The target is a ferredoxin from an unclassified Castellaniella.

Target sequence: MYIILTSKPGVYSATIRIGGTPIETYQYLFYGRCKAVFSLVRIDADIKIDIVEDTPPHIRNVVSSKFLDHFDTLDEARAELNHLVHFGGLDAVLQRCEPSGAVA

Starting nanobody binder, numbered sequentially along its chain: EVQLVESGGGLVQPGGSLRLSCAASGFAFSRYSMAWFRQAPGKEREFVAESISVGRIDYGASVVGRFTMSRDDSKNTVYLQMNSLRAEDTAVYYCAAEPLFSTGRLEPYWGQGTLVTVSS

Structure prediction before any mutation:
Amino acid sequence: MYIILTSKPGVYSATIRIGGTPIETYQYLFYGRCKAVFSLVRIDADIKIDIVEDTPPHIRNVVSSKFLDHFDTLDEARAELNHLVHFGGLDAVLQRCEPSGAVA
Amino acid sequence: EVQLVESGGGLVQPGGSLRLSCAASGFAFSRYSMAWFRQAPGKEREFVAESISVGRIDYGASVVGRFTMSRDDSKNTVYLQMNSLRAEDTAVYYCAAEPLFSTGRLEPYWGQGTLVTVSS
């Protein structure tokens, strides 16, 4: 099954320690600025996700993937990414970037 | 409800200065990224400046060094100080707000805009 991890540059970073395999990574560009980085991660069972805020004091939270939407297929996860960012037509772009491990 | 009200636009000569304000209400100011965009006649909307969090401000390449964004959390207001204005800075300037921690669509809130005209 698949989950979507979200990181927002300058705000927070989402990382996994074990139990997930990053498959695809995308940058969300809004008027040419990267507003989010999405990682499509394959999991066999729910995992723990570290959410670390980018500004001091760098608050760290641990979140279970059981509270995220799960997708049966990679195509379903890709469709959800397009839904999350699709508004206003041509002013939003998903751009695939470096494979697995590009989003920590 | 979220409201963004821009003010401070007007007519100014090249080389002049203006200060724009955007008064925000209806949300927890510290949980939002605040930004300035502009749109010149016949052109696509262009990024100007963004305050992602307290103490972090990014600028568009066309305005860096000339424009300064700031915020006053006690007044829920962001400012854009525009110096060394040029004719190409003529545009409607928009305030935008985006929640930092959202699980839904990433659609920003927009203000109505304030017109800046740089002309002799």
């Amino acid at each position: 099954m698949y989950i979507i991890l979200t990181s927002k540059p300058g705000v927070y970073s989402a990382t996994i320690r074990i139990g997930g395999t990053p498959i695809e990574t995308y940058q969300y560009l809004f008027y040419g600025r990267c507003k989010a980085v999405f990682s499509l991660v394959r999991i066999d069972a729910d995992i723990k996700i570290d959410i670390v805020e980018d500004t001091p004091p760098h608050i760290r939270n641990v979140v279970s993937s059981k509270f995220l939407d799960h997708f049966d297929t990679l195509d379903e996860a890709r469709a959800e990414l397009n839904h999350l960012v699709h508004f206003g037509g041509l002013d939003a772009v998903l751009q695939r970037c470096e494979p697995s491990g590009a989003v920590a | 409800e979220v409201q963004l009200v821009e003010s401070g636009g007007g007519l100014v000569q090249p080389g002049g200065s203006l200060r724009l304000s955007c008064a925000a209400s209806g949300f927890a100011f510290s949980r939002y990224s605040m930004a300035w965009f502009r749109q010149a006649p016949g052109k696509e909307r262009e990024f100007v400046a963004e305050s992602i969090s307290v103490g972090r401000i990014d600028y568009g390449a066309s305005v860096v060094g000339r424009f300064t964004m700031s915020r006053d959390d006690s007044k829920n207001t962001v400012y854009l100080q525009m110096n060394s204005l040029r004719a190409e800075d003529t545009a409607v300037y928009y305030c935008a707000a985006e929640p930092l921690f959202s699980t839904g669509r990433l659609e920003p809130y927009w203000g109505q805009g304030t017109l800046v005209t740089v002309s002799s």

Every structure and binding outcome here is a computed prediction, and none has been measured.

## Trial 1

Problem: In the binder's CDR3 loop, L100 makes a backbone hydrogen bond to target K8 and rests on target V11, while F101 lies against target V11 and Y12. How do L100K and F101Y alter the way the binder recognises the target?

Solution: Predicted recognition improves, and both changes are kept. The new residues make the same contacts as the old, which leaves the gain unexplained.

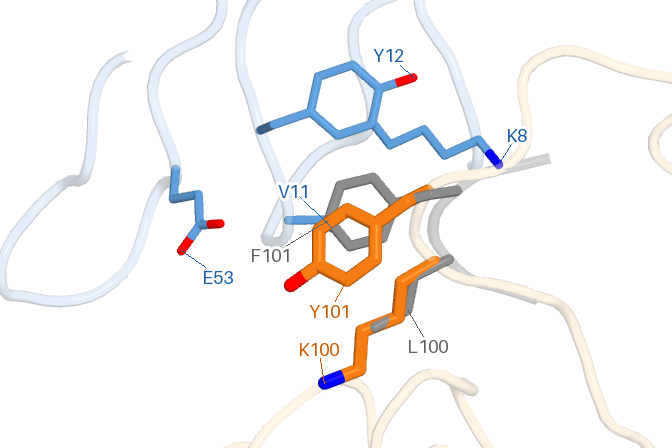
L100K and F101Y near target K8, V11, Y12 and E53, with old side chains gray, new ones orange and target residues blue. The close-ups each come from a single predicted structure, whose polar contacts are dashed; the discussion ignores those that don't recur across predictions.

## Trial 2

Problem: Binder G104, in CDR3, only grazes target L84. Does the G104K variant bind more tightly than the running best does?

Solution: Yes, it is predicted to bind more tightly, and G104K is carried forward. The lysine forms a salt bridge with target D69, probably helping by reaching a charge that glycine cannot.

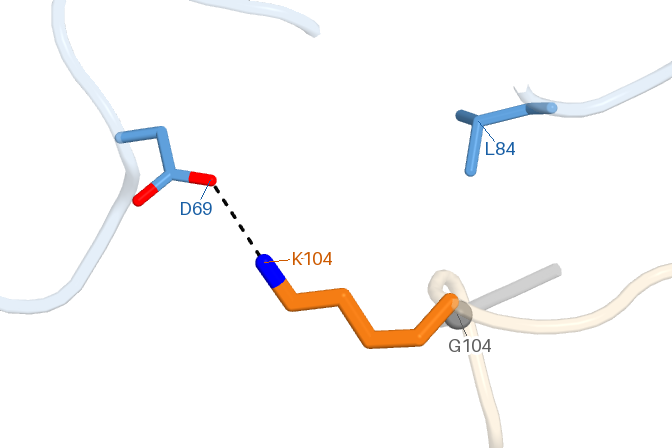
G104K beside target D69 and L84.

## Trial 3

Problem: In CDR3, E98 forms a salt bridge with target K35, and E107 rests on target F87 and L90. True or false: the variant with E98Q and E107I would outperform the running best.

Solution: False, it is predicted to underperform badly. Binder I107 keeps both contacts and L106 gains a backbone hydrogen bond to target Y28, but neutral Q98 only brushes target K35. The lost salt bridge is a likely cause, though I107 may share the blame.

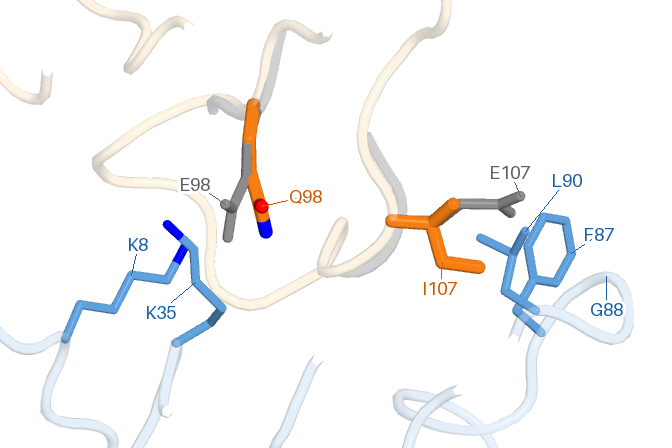
E98Q and E107I with target K35, F87 and L90.

## Trial 4

Problem: Binder S53, in CDR2, has no lasting target contact. In CDR3, P99 and S102 make backbone hydrogen bonds to target K8, and T103 sits on target T6. Should I expect S53T, P99S, S102D and T103P to leave binding intact, or change it?

Solution: Expect a change for the better, and all four join the running best. The K8 and T6 contacts persist, binder T53 grazes target T55, and binder K104 settles against target L84. Proline may stiffen the loop and aspartate may complement the target's lysine, but no change can be credited alone.

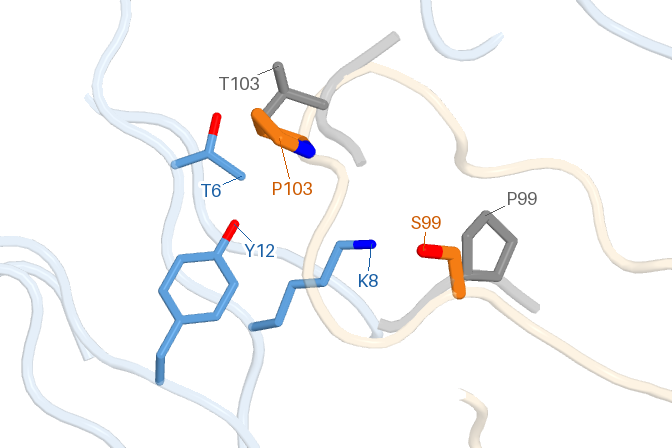
P99S and T103P near target T6, K8 and Y12.

## Trial 5

Problem: In CDR2, E50 forms salt bridges with target R33 and K35, and I52 leans on target G10. What's the likely effect of E50S with I52F?

Solution: Likely a large loss in predicted binding. The variant cannot be placed reliably on the target, so its contacts are unknown. Serine lacks the charge for those bridges, and phenylalanine may be too bulky.

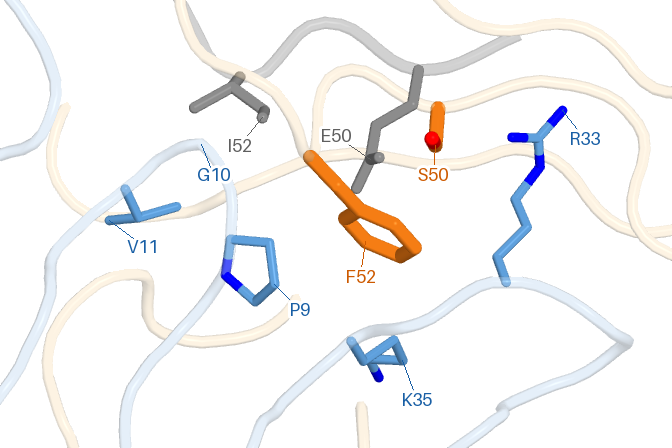
E50S and I52F with target G10, R33 and K35.

## Trial 6

Problem: In CDR3, P103 rests on target T6, and R105 just reaches target K8. How do P103L and R105E alter recognition?

Solution: Predicted recognition worsens sharply. L103 still meets target T6, but E105 has no stable contact. Binder D102 loses its backbone hydrogen bond to target K8, and binder K104 and L106 come away from target L84 and Y28, respectively. Such scattered losses suggest a shifted loop, perhaps for want of proline's rigidity.

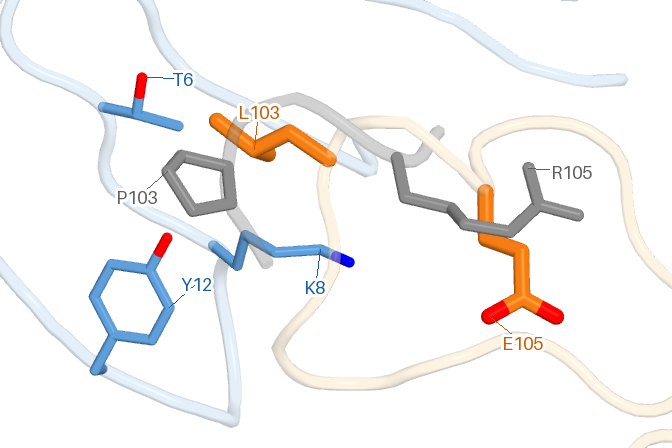
P103L and R105E near target T6, K8 and Y12.

## Trial 7

Problem: Binder I52 lies against G10 in a target loop. Does the I52E variant bind more tightly than the running best?

Solution: No, it is predicted to bind less tightly. E52 only skims target P9 and G10, although binder Y101 gains a backbone hydrogen bond to target Y12. This uncharged patch probably suits isoleucine better than a carboxylate, which is costly to strip of water.

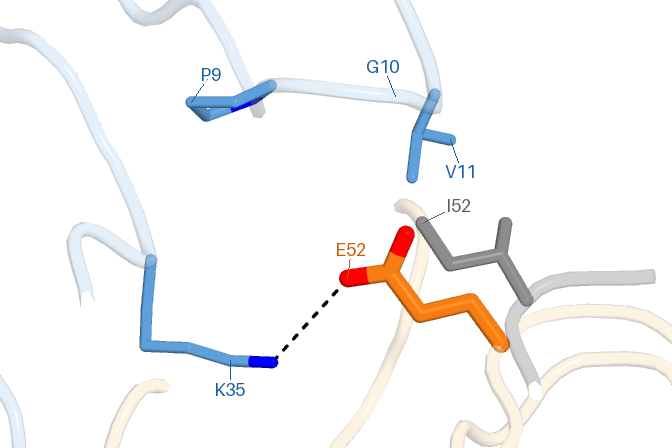
I52E beside target P9, G10, V11 and K35.

## Trial 8

Problem: Binder E98 pairs with target K35, and binder Y101 covers target V11 and Y12. True or false: the variant with E98R and Y101F would outperform the running best.

Solution: False, it is predicted to underperform. F101 keeps those contacts and adds target E53, and binder R105 gains a backbone hydrogen bond to target K8. R98 lies against target F30 and K35, putting two positive charges together. That repulsion plausibly contributes, though its effect is not isolated.

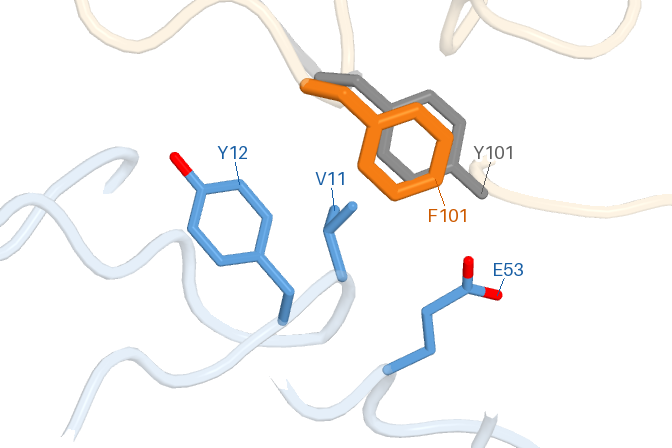
Y101F with target V11, Y12 and E53.

## Trial 9

Problem: Binder E98 has its salt bridge to K35, on a target strand. Should I expect E98Y to leave binding intact, or change it?

Solution: Expect a change for the worse. Y98 rests on target F30 and K35, binder framework residue F37 loses contact with target F30, and binder R105 gains a backbone hydrogen bond to target K8. This single change suggests that aromatic packing cannot replace the charge pair.

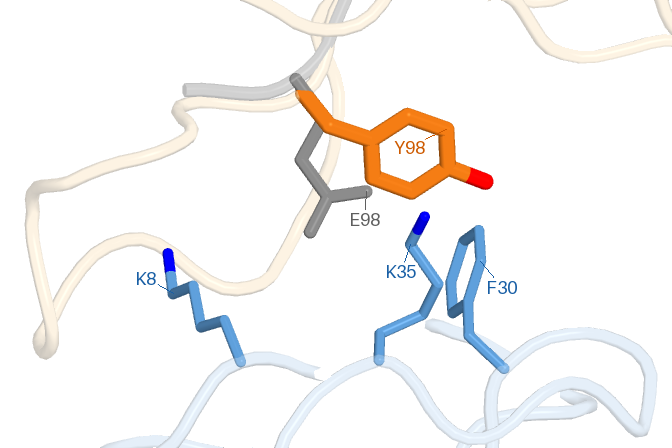
E98Y near target K8, F30 and K35.

## Trial 10

Problem: Binder I52 contacts target G10, Y101 meets target V11 and Y12, P103 meets target T6, and P108 in CDR3 sits on target F30 and F87. What's the likely effect of I52F, Y101R, P103T and P108N?

Solution: Likely a heavy loss in predicted binding. No dependable structure of the complex emerges to explain it. Replacing four packing residues, including two prolines, may disturb both fit and loop shape.

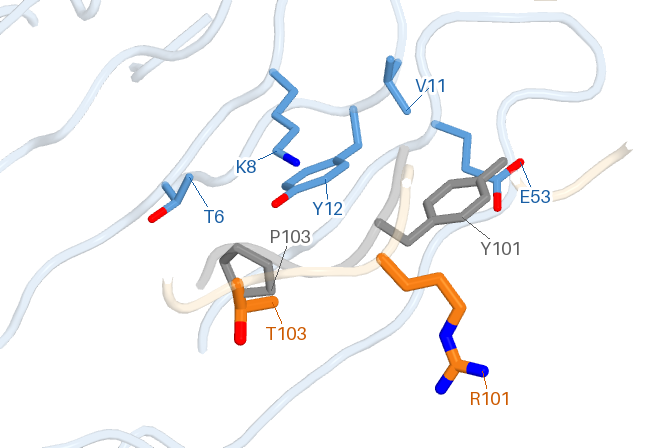
Y101R and P103T, laid onto the earlier design's pose, near target T6, V11 and Y12.

## Trial 11

Problem: Binder R56, in CDR2, grazes target G10, and E98 pairs with target K35. Binder K100 and Y101 share target V11, with Y101 also on target Y12. How do R56N, E98R, K100L and Y101E alter recognition?

Solution: Modelled recognition becomes far worse. L100 stays on target V11, but N56 has no steady partner, R98 brings like charge to target K35 while touching F30, and E101 hardly reaches target Y12. Charge reversal and lost aromatic packing are the likeliest causes.

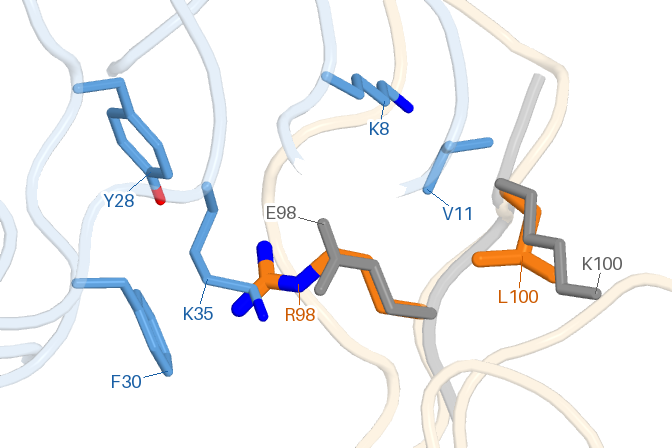
E98R and K100L with target V11, F30 and K35.

## Trial 12

Problem: Binder E50 bridges target R33 and K35, S99 and D102 make backbone hydrogen bonds to target K8, and P103 touches target T6. Does the variant with E50W, S99Y, D102W and P103W bind more tightly than the running best?

Solution: No, it is predicted to bind far less tightly, and its position on the target is uncertain. Four large aromatics may crowd the interface, while two acids near target positive charges are lost.

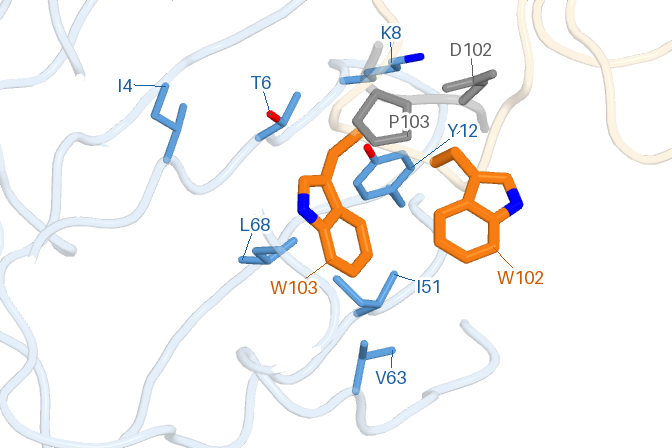
D102W and P103W near target T6, K8, Y12 and I51.

## Trial 13

Problem: Binder S99 has a backbone hydrogen bond to target K8, and P103 lies on target T6. True or false: the variant with S99Y and P103M would outperform the running best.

Solution: False, its predicted binding falls far short. Y99 only brushes target K8, which now forms a salt bridge with binder E98. M103 moves to target Y12 and I51, and binder K104 leaves target L84. The larger side chains seem to rearrange the loop's grip.

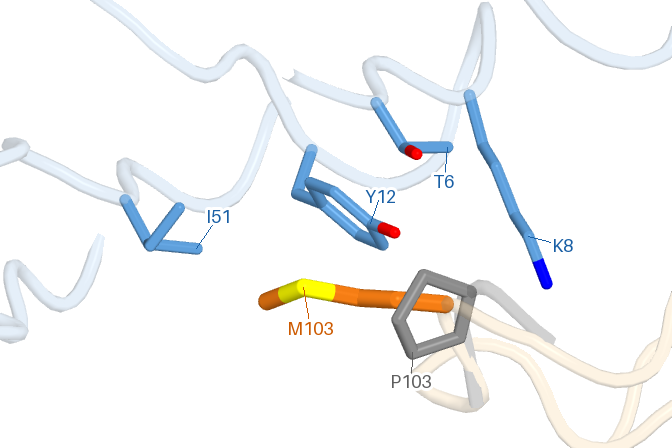
P103M among target T6, K8, Y12 and I51.

## Trial 14

Problem: Binder D102 holds target K8 through a backbone hydrogen bond. Should I expect D102E to leave binding intact, or change it?

Solution: Expect it to stay roughly intact, so the running best keeps D102. E102 preserves the bond, suggesting that a longer acid fits. Binder K104 adds a salt bridge to target E80, and R105 a backbone hydrogen bond to target K8, without evident benefit.

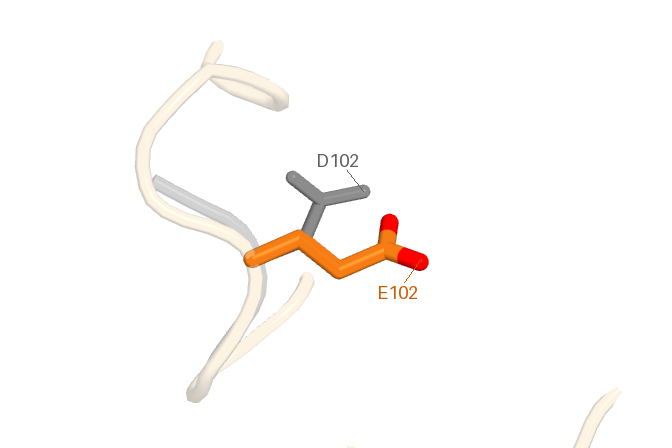
D102E, with no target residue close enough to be drawn.

## Trial 15

Problem: Binder K104 pairs with target D69 and leans on target L84, while binder E107 rests on target F87. What's the likely effect of K104R with E107Y?

Solution: Likely a steep loss in predicted binding, with no trustworthy placement to show why. Arginine keeps the charge, so its broader tip or tyrosine's bulk may be responsible.

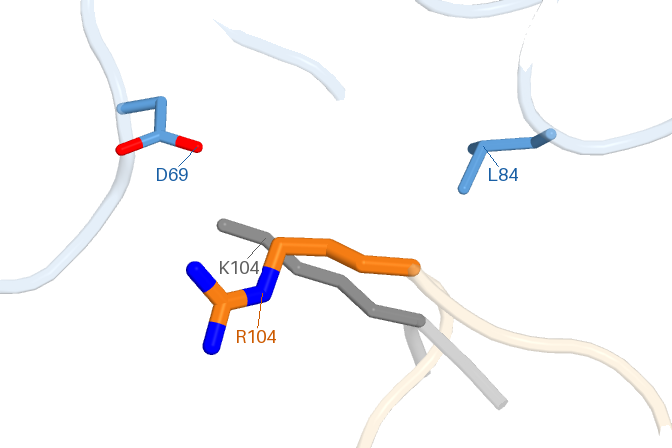
K104R beside target D69 and L84.

## Trial 16

Problem: Binder S30, in CDR1, makes no lasting target contact, and R56 lightly touches target G10. How do S30R and R56N alter recognition?

Solution: Predicted recognition improves, and both changes are kept. R30 still has no steady partner and N56 still only grazes target G10, so the contacts do not explain the gain.

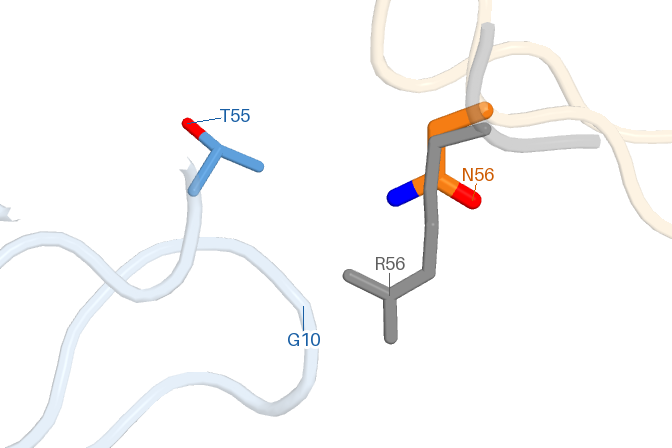
R56N near target G10 and T55.

## Trial 17

Problem: In CDR3, L106 nestles among target Y28, F38, L84 and F87, and E107 also touches target F87. Does the variant with L106P and E107I bind more tightly than the running best?

Solution: No, its modelled binding is much weaker. P106 keeps target Y28 and L84, adding a backbone hydrogen bond to Y28, but loses F38 and F87. I107 touches target F87 and L90, while binder P108 leaves F87. Target K8 gains a salt bridge to binder E98 but loses its backbone hydrogen bonds with binder K100 and D102. Proline may underfill the hydrophobic patch and distort the loop, though E107I could also contribute.

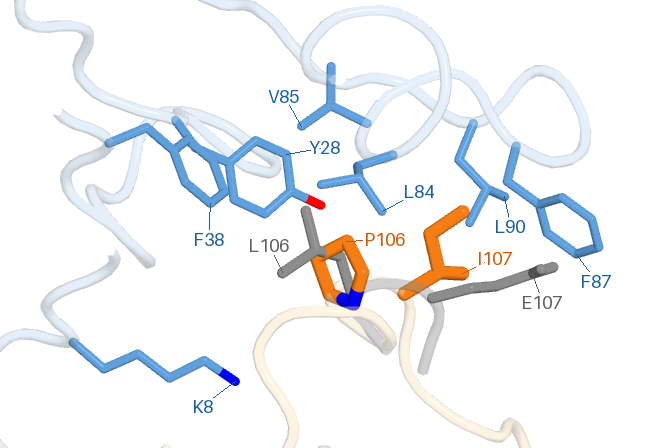
L106P and E107I with target Y28, F38, L84, F87 and L90.

## What the predictions favor

The best design overall comes from trial 16 and is predicted to bind far better than the start. It carries S30R, S53T, R56N, P99S, L100K, F101Y, S102D, T103P and G104K.

Final sequence: EVQLVESGGGLVQPGGSLRLSCAASGFAFRRYSMAWFRQAPGKEREFVAESITVGNIDYGASVVGRFTMSRDDSKNTVYLQMNSLRAEDTAVYYCAAESKYDPKRLEPYWGQGTLVTVSS

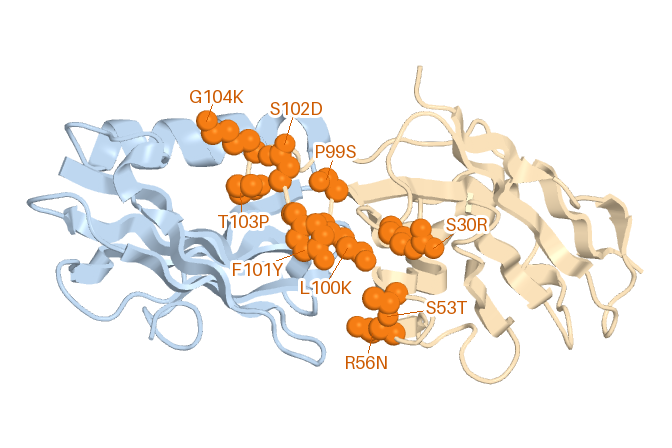
The final complex, with the target pale blue, the binder pale orange and side chains that differ from the start as orange spheres.

The predictions favor matched charges: acids at binder positions 50, 58 and 98 facing target R33 and K35, and lysine at 104 reaching target D69. Single changes support this at 98 and 104.

They also favor a CDR3 that holds target K8 through backbone hydrogen bonds at 99, 100 and 102, with an aromatic at 101 over target V11 and Y12, either acid at 102, and proline at 103 on target T6. Nonpolar packing completes the interface, with binder I52 on target G10, L106 among target Y28, F38, L84 and F87, and P108 on target F30 and F87. Binder framework residues F37 and W110, never varied, cover target F30 and Y31.

The predictions argue against removing the acid at binder position 98 or adding one at 52. Less certainly, because these changes came in groups, they disfavor replacing binder E50, L106 or E107, or putting bulky side chains at 99 and 103.